Target, a DUF3088 domain-containing protein from Pseudomonadota: MNTPKHPILYLLTTNFSDPEAGPGVYYCPYCIRIEGLLSAFHILRETLKIEYVDFAKPRGTLPDLTGEQNQSCPQLVFPDGDDEISAQWSVSGVGKVRAINNTRHIEAYISNRYGLPLRHP

Starting nanobody: DVQLQASGGGSVQAGGSLRLSCVASQNLDDYWPVGWYRQVPGSQRERVALIIYESILYAGSVEGRFTISRDNAKNSIYLQMNNLKPEDSAVYYCRAYRGRNYWGQGTQVTVSS

Here is the predicted structure of the unmutated complex.
Amino acid sequence: MNTPKHPILYLLTTNFSDPEAGPGVYYCPYCIRIEGLLSAFHILRETLKIEYVDFAKPRGTLPDLTGEQNQSCPQLVFPDGDDEISAQWSVSGVGKVRAINNTRHIEAYISNRYGLPLRHP
Amino acid sequence: DVQLQASGGGSVQAGGSLRLSCVASQNLDDYWPVGWYRQVPGSQRERVALIIYESILYAGSVEGRFTISRDNAKNSIYLQMNNLKPEDSAVYYCRAYRGRNYWGQGTQVTVSS
Repeated sequence: MNTPKHPILYLLTTNFSDPEAGPGVYYCPYCIRIEGLLSAFHILRETLKIEYVDFAKPRGTLPDLTGEQNQSCPQLVFPDGDDEISAQWSVSGVGKVRAINNTRHIEAYISNRYGLPLRHP
Repeated sequence: DVQLQASGGGSVQAGGSLRLSCVASQNLDDYWPVGWYRQVPGSQRERVALIIYESILYAGSVEGRFTISRDNAKNSIYLQMNNLKPEDSAVYYCRAYRGRNYWGQGTQVTVSS
């Protein structure tokens, strides 16, 4: 079996509304951290499929892969199952799909998988 | 907007085969996922098979019996359905996603005992 193809990185679009948070537009502080990595390390856009989704559920194609109960963003999705690094953090999705839905674990995965600097403690 | 036309449905006895086709009005290279859903009256549409880039995801109930494929030159998505069972009877819809869902009109599959 070949290694998994490109993982899919789900991020919320910037400038979204959330009626429960009140009037105005918001950004997701967790997604913005990952956007920072994409800006700092351009190789990531060549190795990750980046999918931007709206705040309101269903969030684009995310429930197709991780189910209705796991639509948090940022989320890193492995449609063909885990690689040797992702298995330590991933949770089950639909069928064989695996996903990392914790921002710090996504950061750790990216640093280890692609040989990038580690998150400063 | 893309238009999707599904065809190939029909009536078949259990154990038989059918091949569904979905022809798109334009190239599907930038659409994902693409694939097939089915629906019986009174139920929600359920996923049958999806193509996600080079990966394929099947519903457990059809894995091993159904095969999804695509032909980009013909803007087409196919579902080969083998060893059909009465519980496979449904209206089958093709789907393509790019920013929003695009659905075909559906094609009826009826499997008799």

The site combines a strand surface on the target (I8, K49, E51, V97), a helical stretch (T61, D64, L65) and nearby loops (K5, D80, K96). The starting binder approaches it with all three CDRs and framework residue Y37. Both chains are numbered sequentially, with no antibody numbering scheme. All structures and effects on binding described here are computed, and none has been measured in a laboratory.

Each candidate is made from, and compared with, the working design, the best so far. Mutations are always in the binder.

## L50->F and Y97->H

Where L50->F and Y97->H are made, predicted affinity slips. In CDR2, L50 only grazes the target's D64, while Y97 in CDR3 rests against the target's T61. The candidate has no reliable pose. Phenylalanine may crowd the helix, or the smaller, more polar histidine may cover T61 less well. Neither mutation is kept.

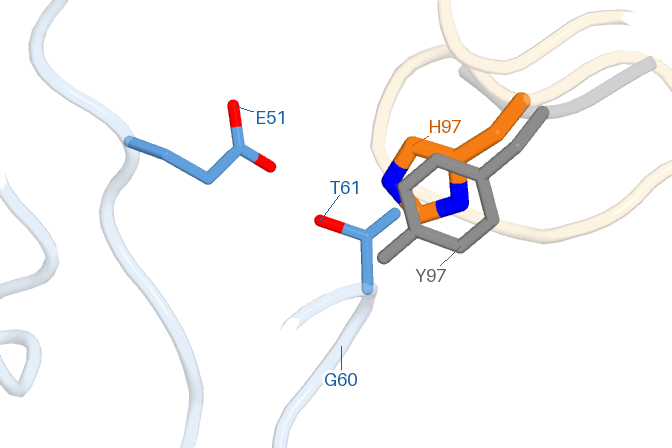
Y97->H near the target's E51, G60 and T61, with the old side chain gray, the new one orange and target residues blue. Dashes in these pictures mark polar contacts in a single prediction; only those that persist from model to model count as bonds in the text.

## D29->G

The predicted effect of D29->G is strongly favorable. Neither residue holds a steady target contact at this CDR1 position, but the pose shifts. The binder's I52 gains the target's I8, and its Y53 gains contact with E51 and a hydrogen bond to the I50 backbone. Binder W32 leaves target E51, and binder I56 loses its backbone hydrogen bond to K96. Glycine's flexibility, or the removal of a charge, may let CDR2 settle more closely against the strands. This becomes the working design.

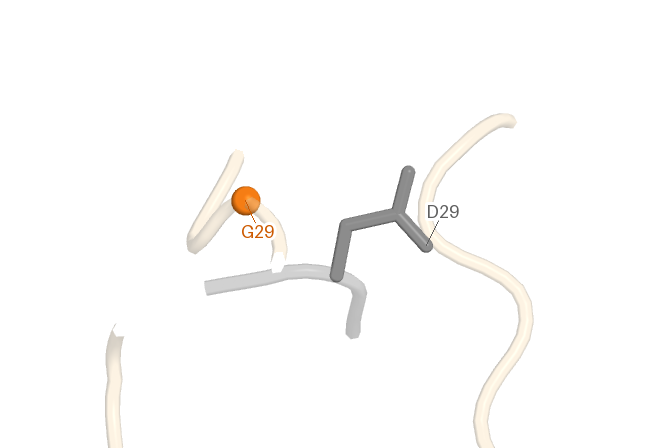
D29->G, with no target residue close enough to be drawn.

## L57->F, R95->T and G99->P

Carrying L57->F, R95->T and G99->P, the binder is predicted to be severely impaired. In CDR3, R95 forms a salt bridge with the target's D64 and a hydrogen bond to its G60 backbone, and G99 skims the target's D54. In CDR2, L57 lies against target L65. The candidate cannot be placed with confidence and is dropped. Threonine lacks arginine's charge and reach, a likely cause, although a bulkier residue 57 or a stiffened CDR3 could contribute.

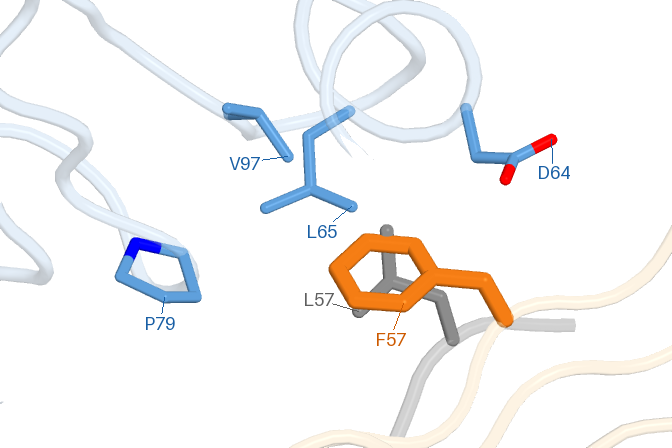
L57->F with the target's D64, L65, P79 and V97.

## P33->S and Y53->Q

Our model estimates that P33->S with Y53->Q greatly diminishes binding. P33 in CDR1 sits against the target's T61. Y53 in CDR2 spreads over the target's I8, K49 and E51, hydrogen bonding to E51 and the I50 backbone. No dependable pose emerges, and the pair is discarded. Glutamine can form hydrogen bonds but offers no broad aromatic face, which may explain the loss, though its effect is not separated from the serine's.

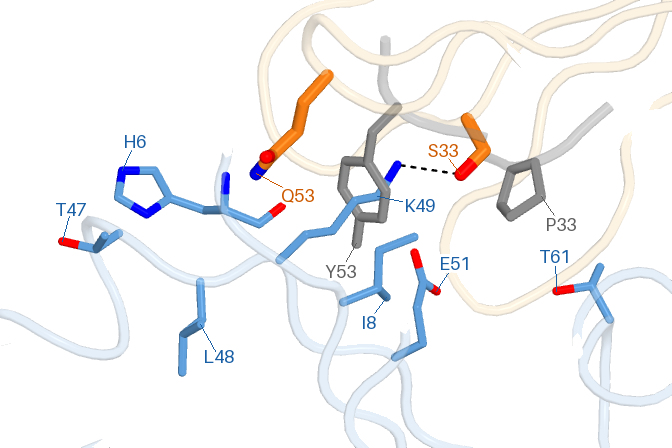
Y53->Q and P33->S with target residues including I8, K49, E51 and T61.

## N101->Y

The N101->Y variant is predicted to bind about as well as the working design. Asparagine at this CDR3 position has no steady partner, whereas tyrosine lies against the target's P58 and G60 and hydrogen bonds to their backbone. The binder's I52 also gains target T61, but its R95 loses the bond to G60. These gains and losses may cancel, and the working design is unchanged.

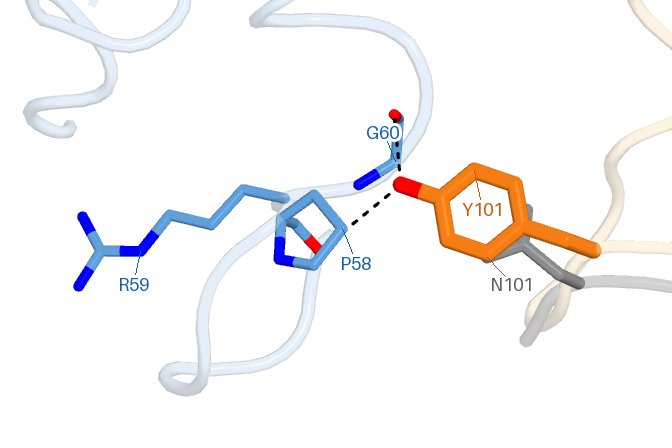
N101->Y beside the target's P58, R59 and G60.

## I52->A

With I52->A, predicted affinity falls steeply. This CDR2 isoleucine spans the target's I8 and L65, joining the strand and helix surfaces through hydrophobic contact. Alanine is too short to do the same, and the modelled pose becomes uncertain. As the only mutation, it suggests that nonpolar bulk here helps seat the binder. I52 stays.

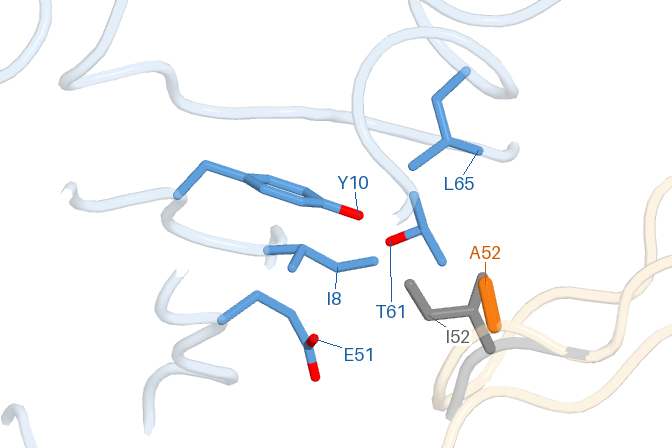
I52->A, laid onto the earlier design's pose, with the target's I8, Y10, E51, T61 and L65.

## E54->Y, S55->N and Y97->N

Together, E54->Y, S55->N and Y97->N have a strongly unfavorable computed effect. The binder's E54 touches target K5 and forms a salt bridge with K49, while its S55 touches P79 and hydrogen bonds to D80. Its Y97 covers target G60 and T61. The candidate yields no trustworthy pose and is set aside. It removes an acid beside two lysines, enlarges a small polar residue and gives up a ring, any of which could be costly.

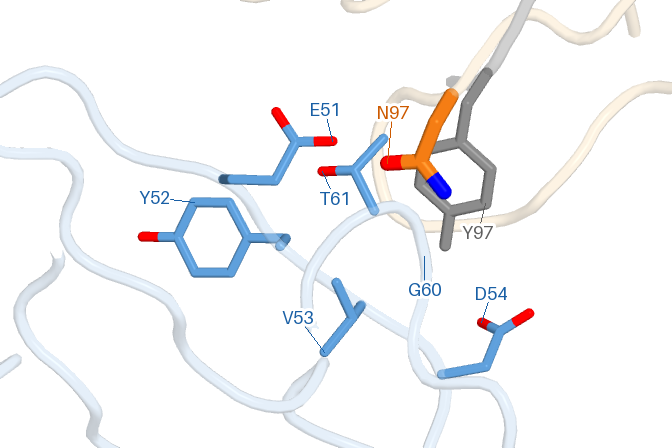
Y97->N with target residues including E51, G60 and T61.

## Y31->N and E54->D

Carrying Y31->N and E54->D, the binder improves in predicted binding. Residue 31 in CDR1 only brushes the target's E51, before and after. Aspartate at binder position 54 retains the K5 contact and K49 salt bridge and adds a backbone hydrogen bond to K5. The shorter acid may draw CDR2 closer to this basic patch, though a contribution from N31 cannot be excluded. Both mutations enter the working design.

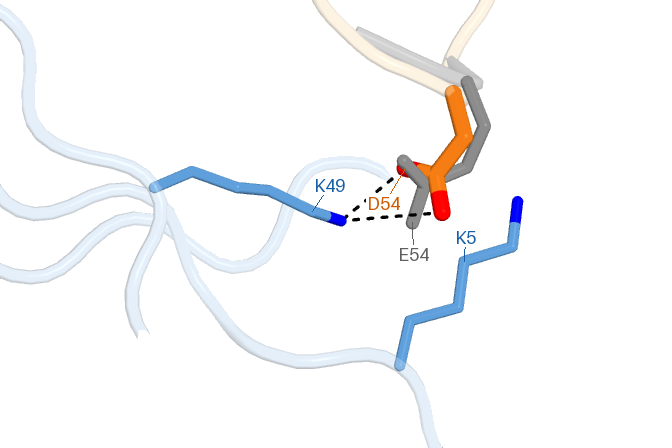
E54->D with the target's K5 and K49.

## N31->G, Y53->P and L57->A

The model estimates that N31->G, Y53->P and L57->A sharply weaken binding. N31 has only marginal contact with the target's E51, but Y53 covers the strand surface and L57 meets the target's L65 and V97. The candidate has no well-defined placement and is not retained. Proline removes Y53's aromatic ring and hydroxyl and constrains the backbone, while alanine shortens a hydrophobic contact, so these two are the likelier causes.

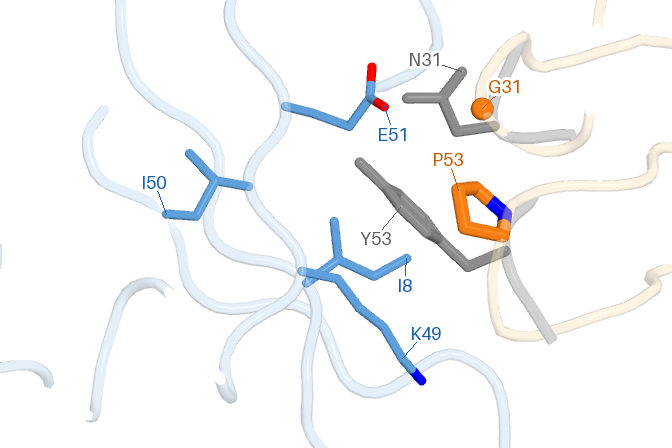
Y53->P and N31->G, laid onto the earlier design's pose, with the target's I8, K49, I50 and E51.

## N31->F and P33->A

The variant with N31->F and P33->A is expected to bind worse. F31 finds no steady partner, and A33 has only faint contact with the target's T61. Binder I52 gains T61 and binder Y97 gains a hydrogen bond to target E51. However, Y53 loses its hydrogen bonds to E51 and the I50 backbone, and framework R47 loses close contact with target D64. Changes in CDR1 thus appear to disturb other parts of the interface. Neither is adopted.

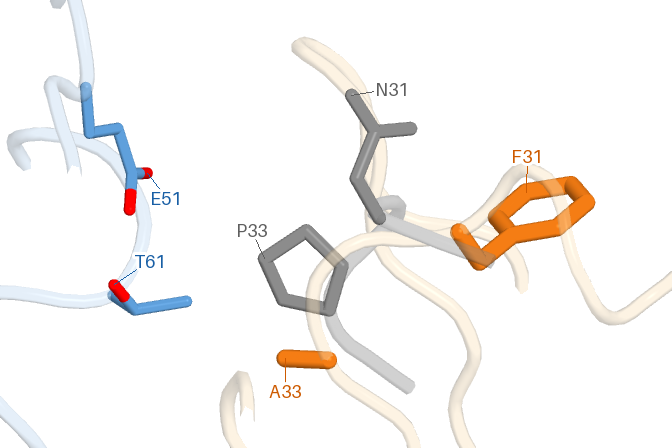
P33->A and N31->F with the target's E51 and T61.

## Y53->N

Where Y53->N is made, modelled affinity drops sharply. Asparagine still touches the target's K49 but gives up I8, E51 and the I50 backbone. The binder's salt bridges from D54 to K49 and from R98 to E51 also disappear. This isolated mutation suggests that the tyrosine both covers the strands and positions other residues, consistent with the earlier candidates carrying glutamine or proline here. Y53 stays.

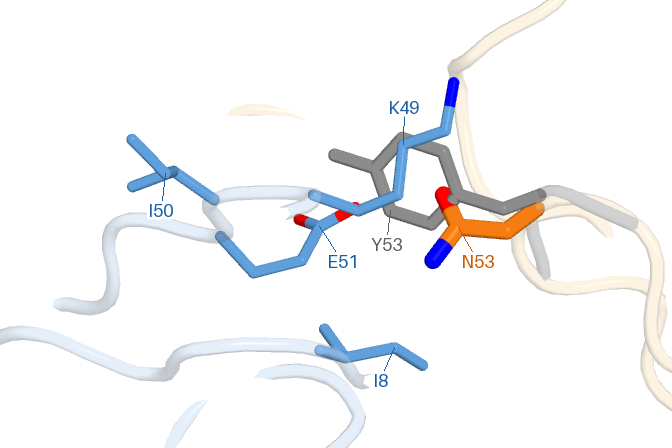
Y53->N with the target's I8, K49, I50 and E51.

## W32->F, P33->S and N101->Y

The combination of W32->F, P33->S and N101->Y has a favorable predicted effect. Residue 32 has no steady target contact in either form, and S33 meets the target's T61 more lightly than proline does. Y101 again lies against target P58 and G60 and bonds to their backbone. Binder I52 gains T61 and binder L57 gains P79, while the Y53 bond to I50, the R95 bond to G60 and the R98 salt bridge to E51 are lost.

Since N101->Y was neutral alone in an earlier background, the gain cannot be assigned to it. The tolerance of S33 here also points to Y53->Q as the problem in their earlier pairing. All three mutations join the working design.

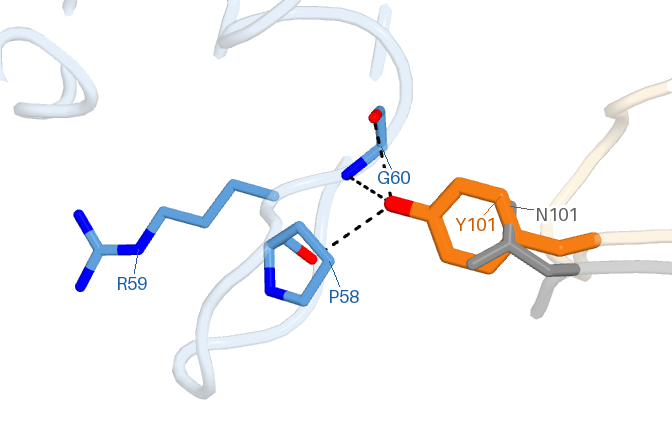
N101->Y with the target's P58, R59 and G60.

## G29->N, R98->Y and Y101->F

Carrying G29->N, R98->Y and Y101->F, the binder is impaired in predicted binding. Positions 29 and 98 lack steady target contacts before and after. Without a hydroxyl, F101 loses the backbone hydrogen bonds and the P58 contact, retaining only the target's G60. Binder L57 also leaves target P79. Those losses could matter, as could giving up the flexible glycine or the arginine's charge. The candidate is dropped.

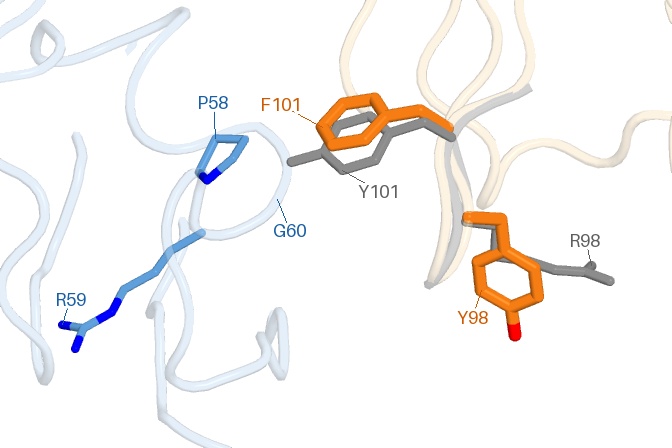
Y101->F and R98->Y, with the target's P58, R59 and G60.

## S33->N

Our model estimates that S33->N greatly reduces binding. Asparagine makes fuller contact with the target's T61 than serine does, yet the binder's Y53 no longer rests against target E51. The larger amide may fit poorly here and displace CDR2, although the contact changes are modest for so large an effect. S33 remains.

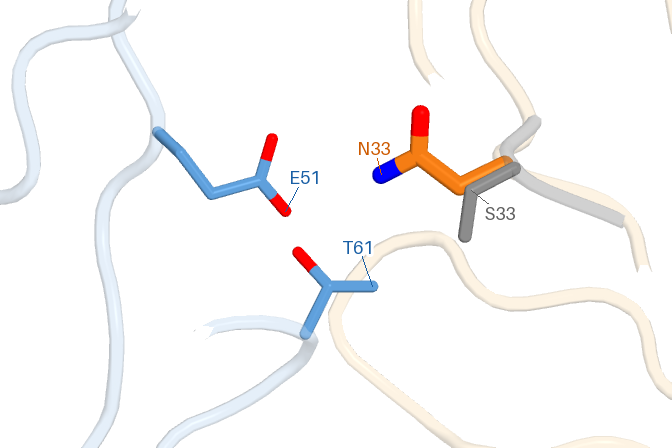
S33->N with the target's E51 and T61.

## S55->G and Y97->G

The variant with S55->G and Y97->G is predicted to bind far worse. Glycine removes the side chain of S55, which meets the target's P79 and D80, and the ring of Y97, which covers its G60 and T61. No reliable pose remains, and both mutations are discarded. Every candidate replacing Y97 has fared worse, but each also carries other changes, so its importance remains an inference.

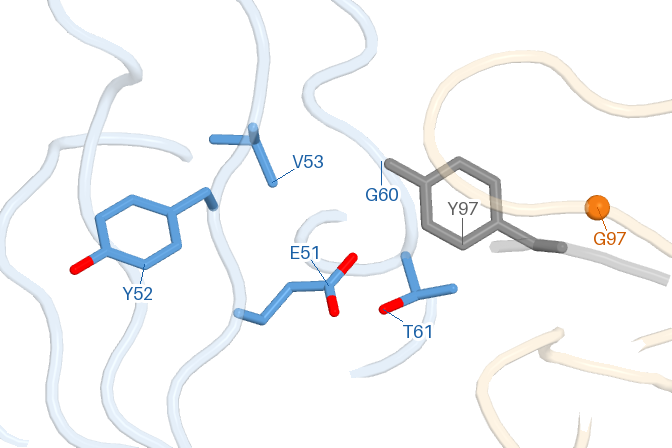
Y97->G with target residues including E51, G60 and T61.

## F32->W, G99->N and Y101->F

Where F32->W, G99->N and Y101->F are made, predicted affinity is roughly preserved. Positions 32 and 99 hold no steady target contacts in either form. F101 again keeps the target's G60 while losing P58 and the hydrogen bonds. Unless the other mutations compensate, the hydroxyl is dispensable, which shifts suspicion for the earlier loss toward G29->N or R98->Y. The working design stands.

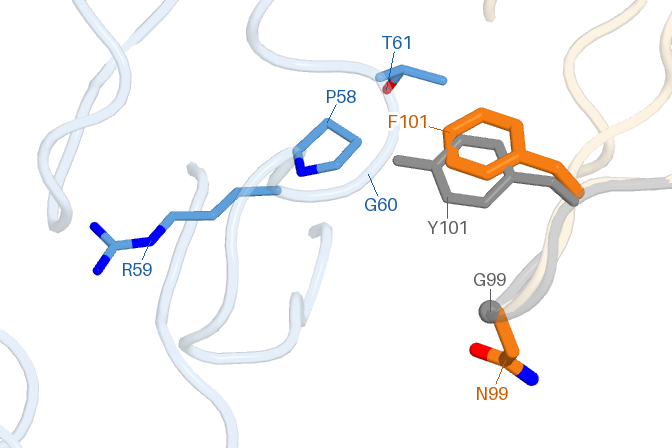
Y101->F and G99->N with the target's P58, R59, G60 and T61.

## L50->K, I56->R and Y101->W

The computed effect of L50->K, I56->R and Y101->W is strongly unfavorable. The binder's L50 lies against target D64, its I56 grazes K96, and its Y101 engages P58 and G60. The candidate cannot be positioned confidently and is not kept. Lysine might crowd the arginines already serving D64, arginine might repel K96, and tryptophan might fit the loop poorly, but these possibilities cannot be separated.

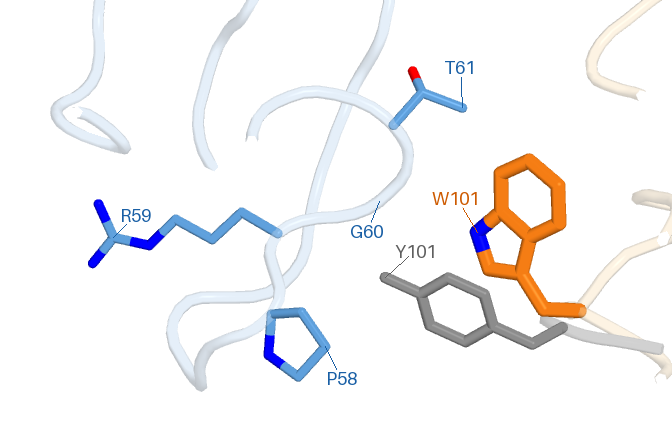
Y101->W, laid onto the earlier design's pose, with the target's P58, R59, G60 and T61.

## The final design

The best design carries D29->G, Y31->N, W32->F, P33->S, E54->D and N101->Y. It is predicted to bind far better than the starting nanobody, with a confidently modelled interface.

Final sequence: DVQLQASGGGSVQAGGSLRLSCVASQNLGDNFSVGWYRQVPGSQRERVALIIYDSILYAGSVEGRFTISRDNAKNSIYLQMNNLKPEDSAVYYCRAYRGRYYWGQGTQVTVSS

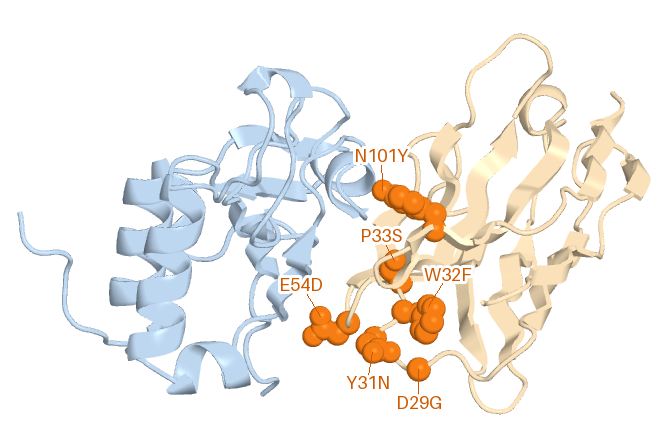
The whole final complex, with the target pale blue, the binder pale orange and side chains that differ from the start as orange spheres.

The predictions favor an interface centered on CDR2. The clearest needs are a bulky aliphatic residue at binder position 52, against the target's I8, T61 and L65, and tyrosine at 53, across I8, K49 and E51. With less direct support, they favor a short acid at 54 for K5 and K49, serine at 55 for D80, and leucine at 57 for L65, P79 and V97.

Around the target's acidic D64, the favored design retains binder Y37, L50, R47 and R95, with R47 also pairing with E68. Binder Y97 covers target G60 and T61, and Y101 extends to P58, though its hydrogen bonds appear optional. In CDR1, the predictions favor glycine at 29, despite its lack of target contact, and serine over asparagine at 33. They argue against shrinking I52 or replacing Y53 and, more tentatively, against removing the charges at 54 and 95 or the ring at 97. Added contacts alone do not ensure better predicted binding, particularly when they come at the expense of Y53's hold on the strands.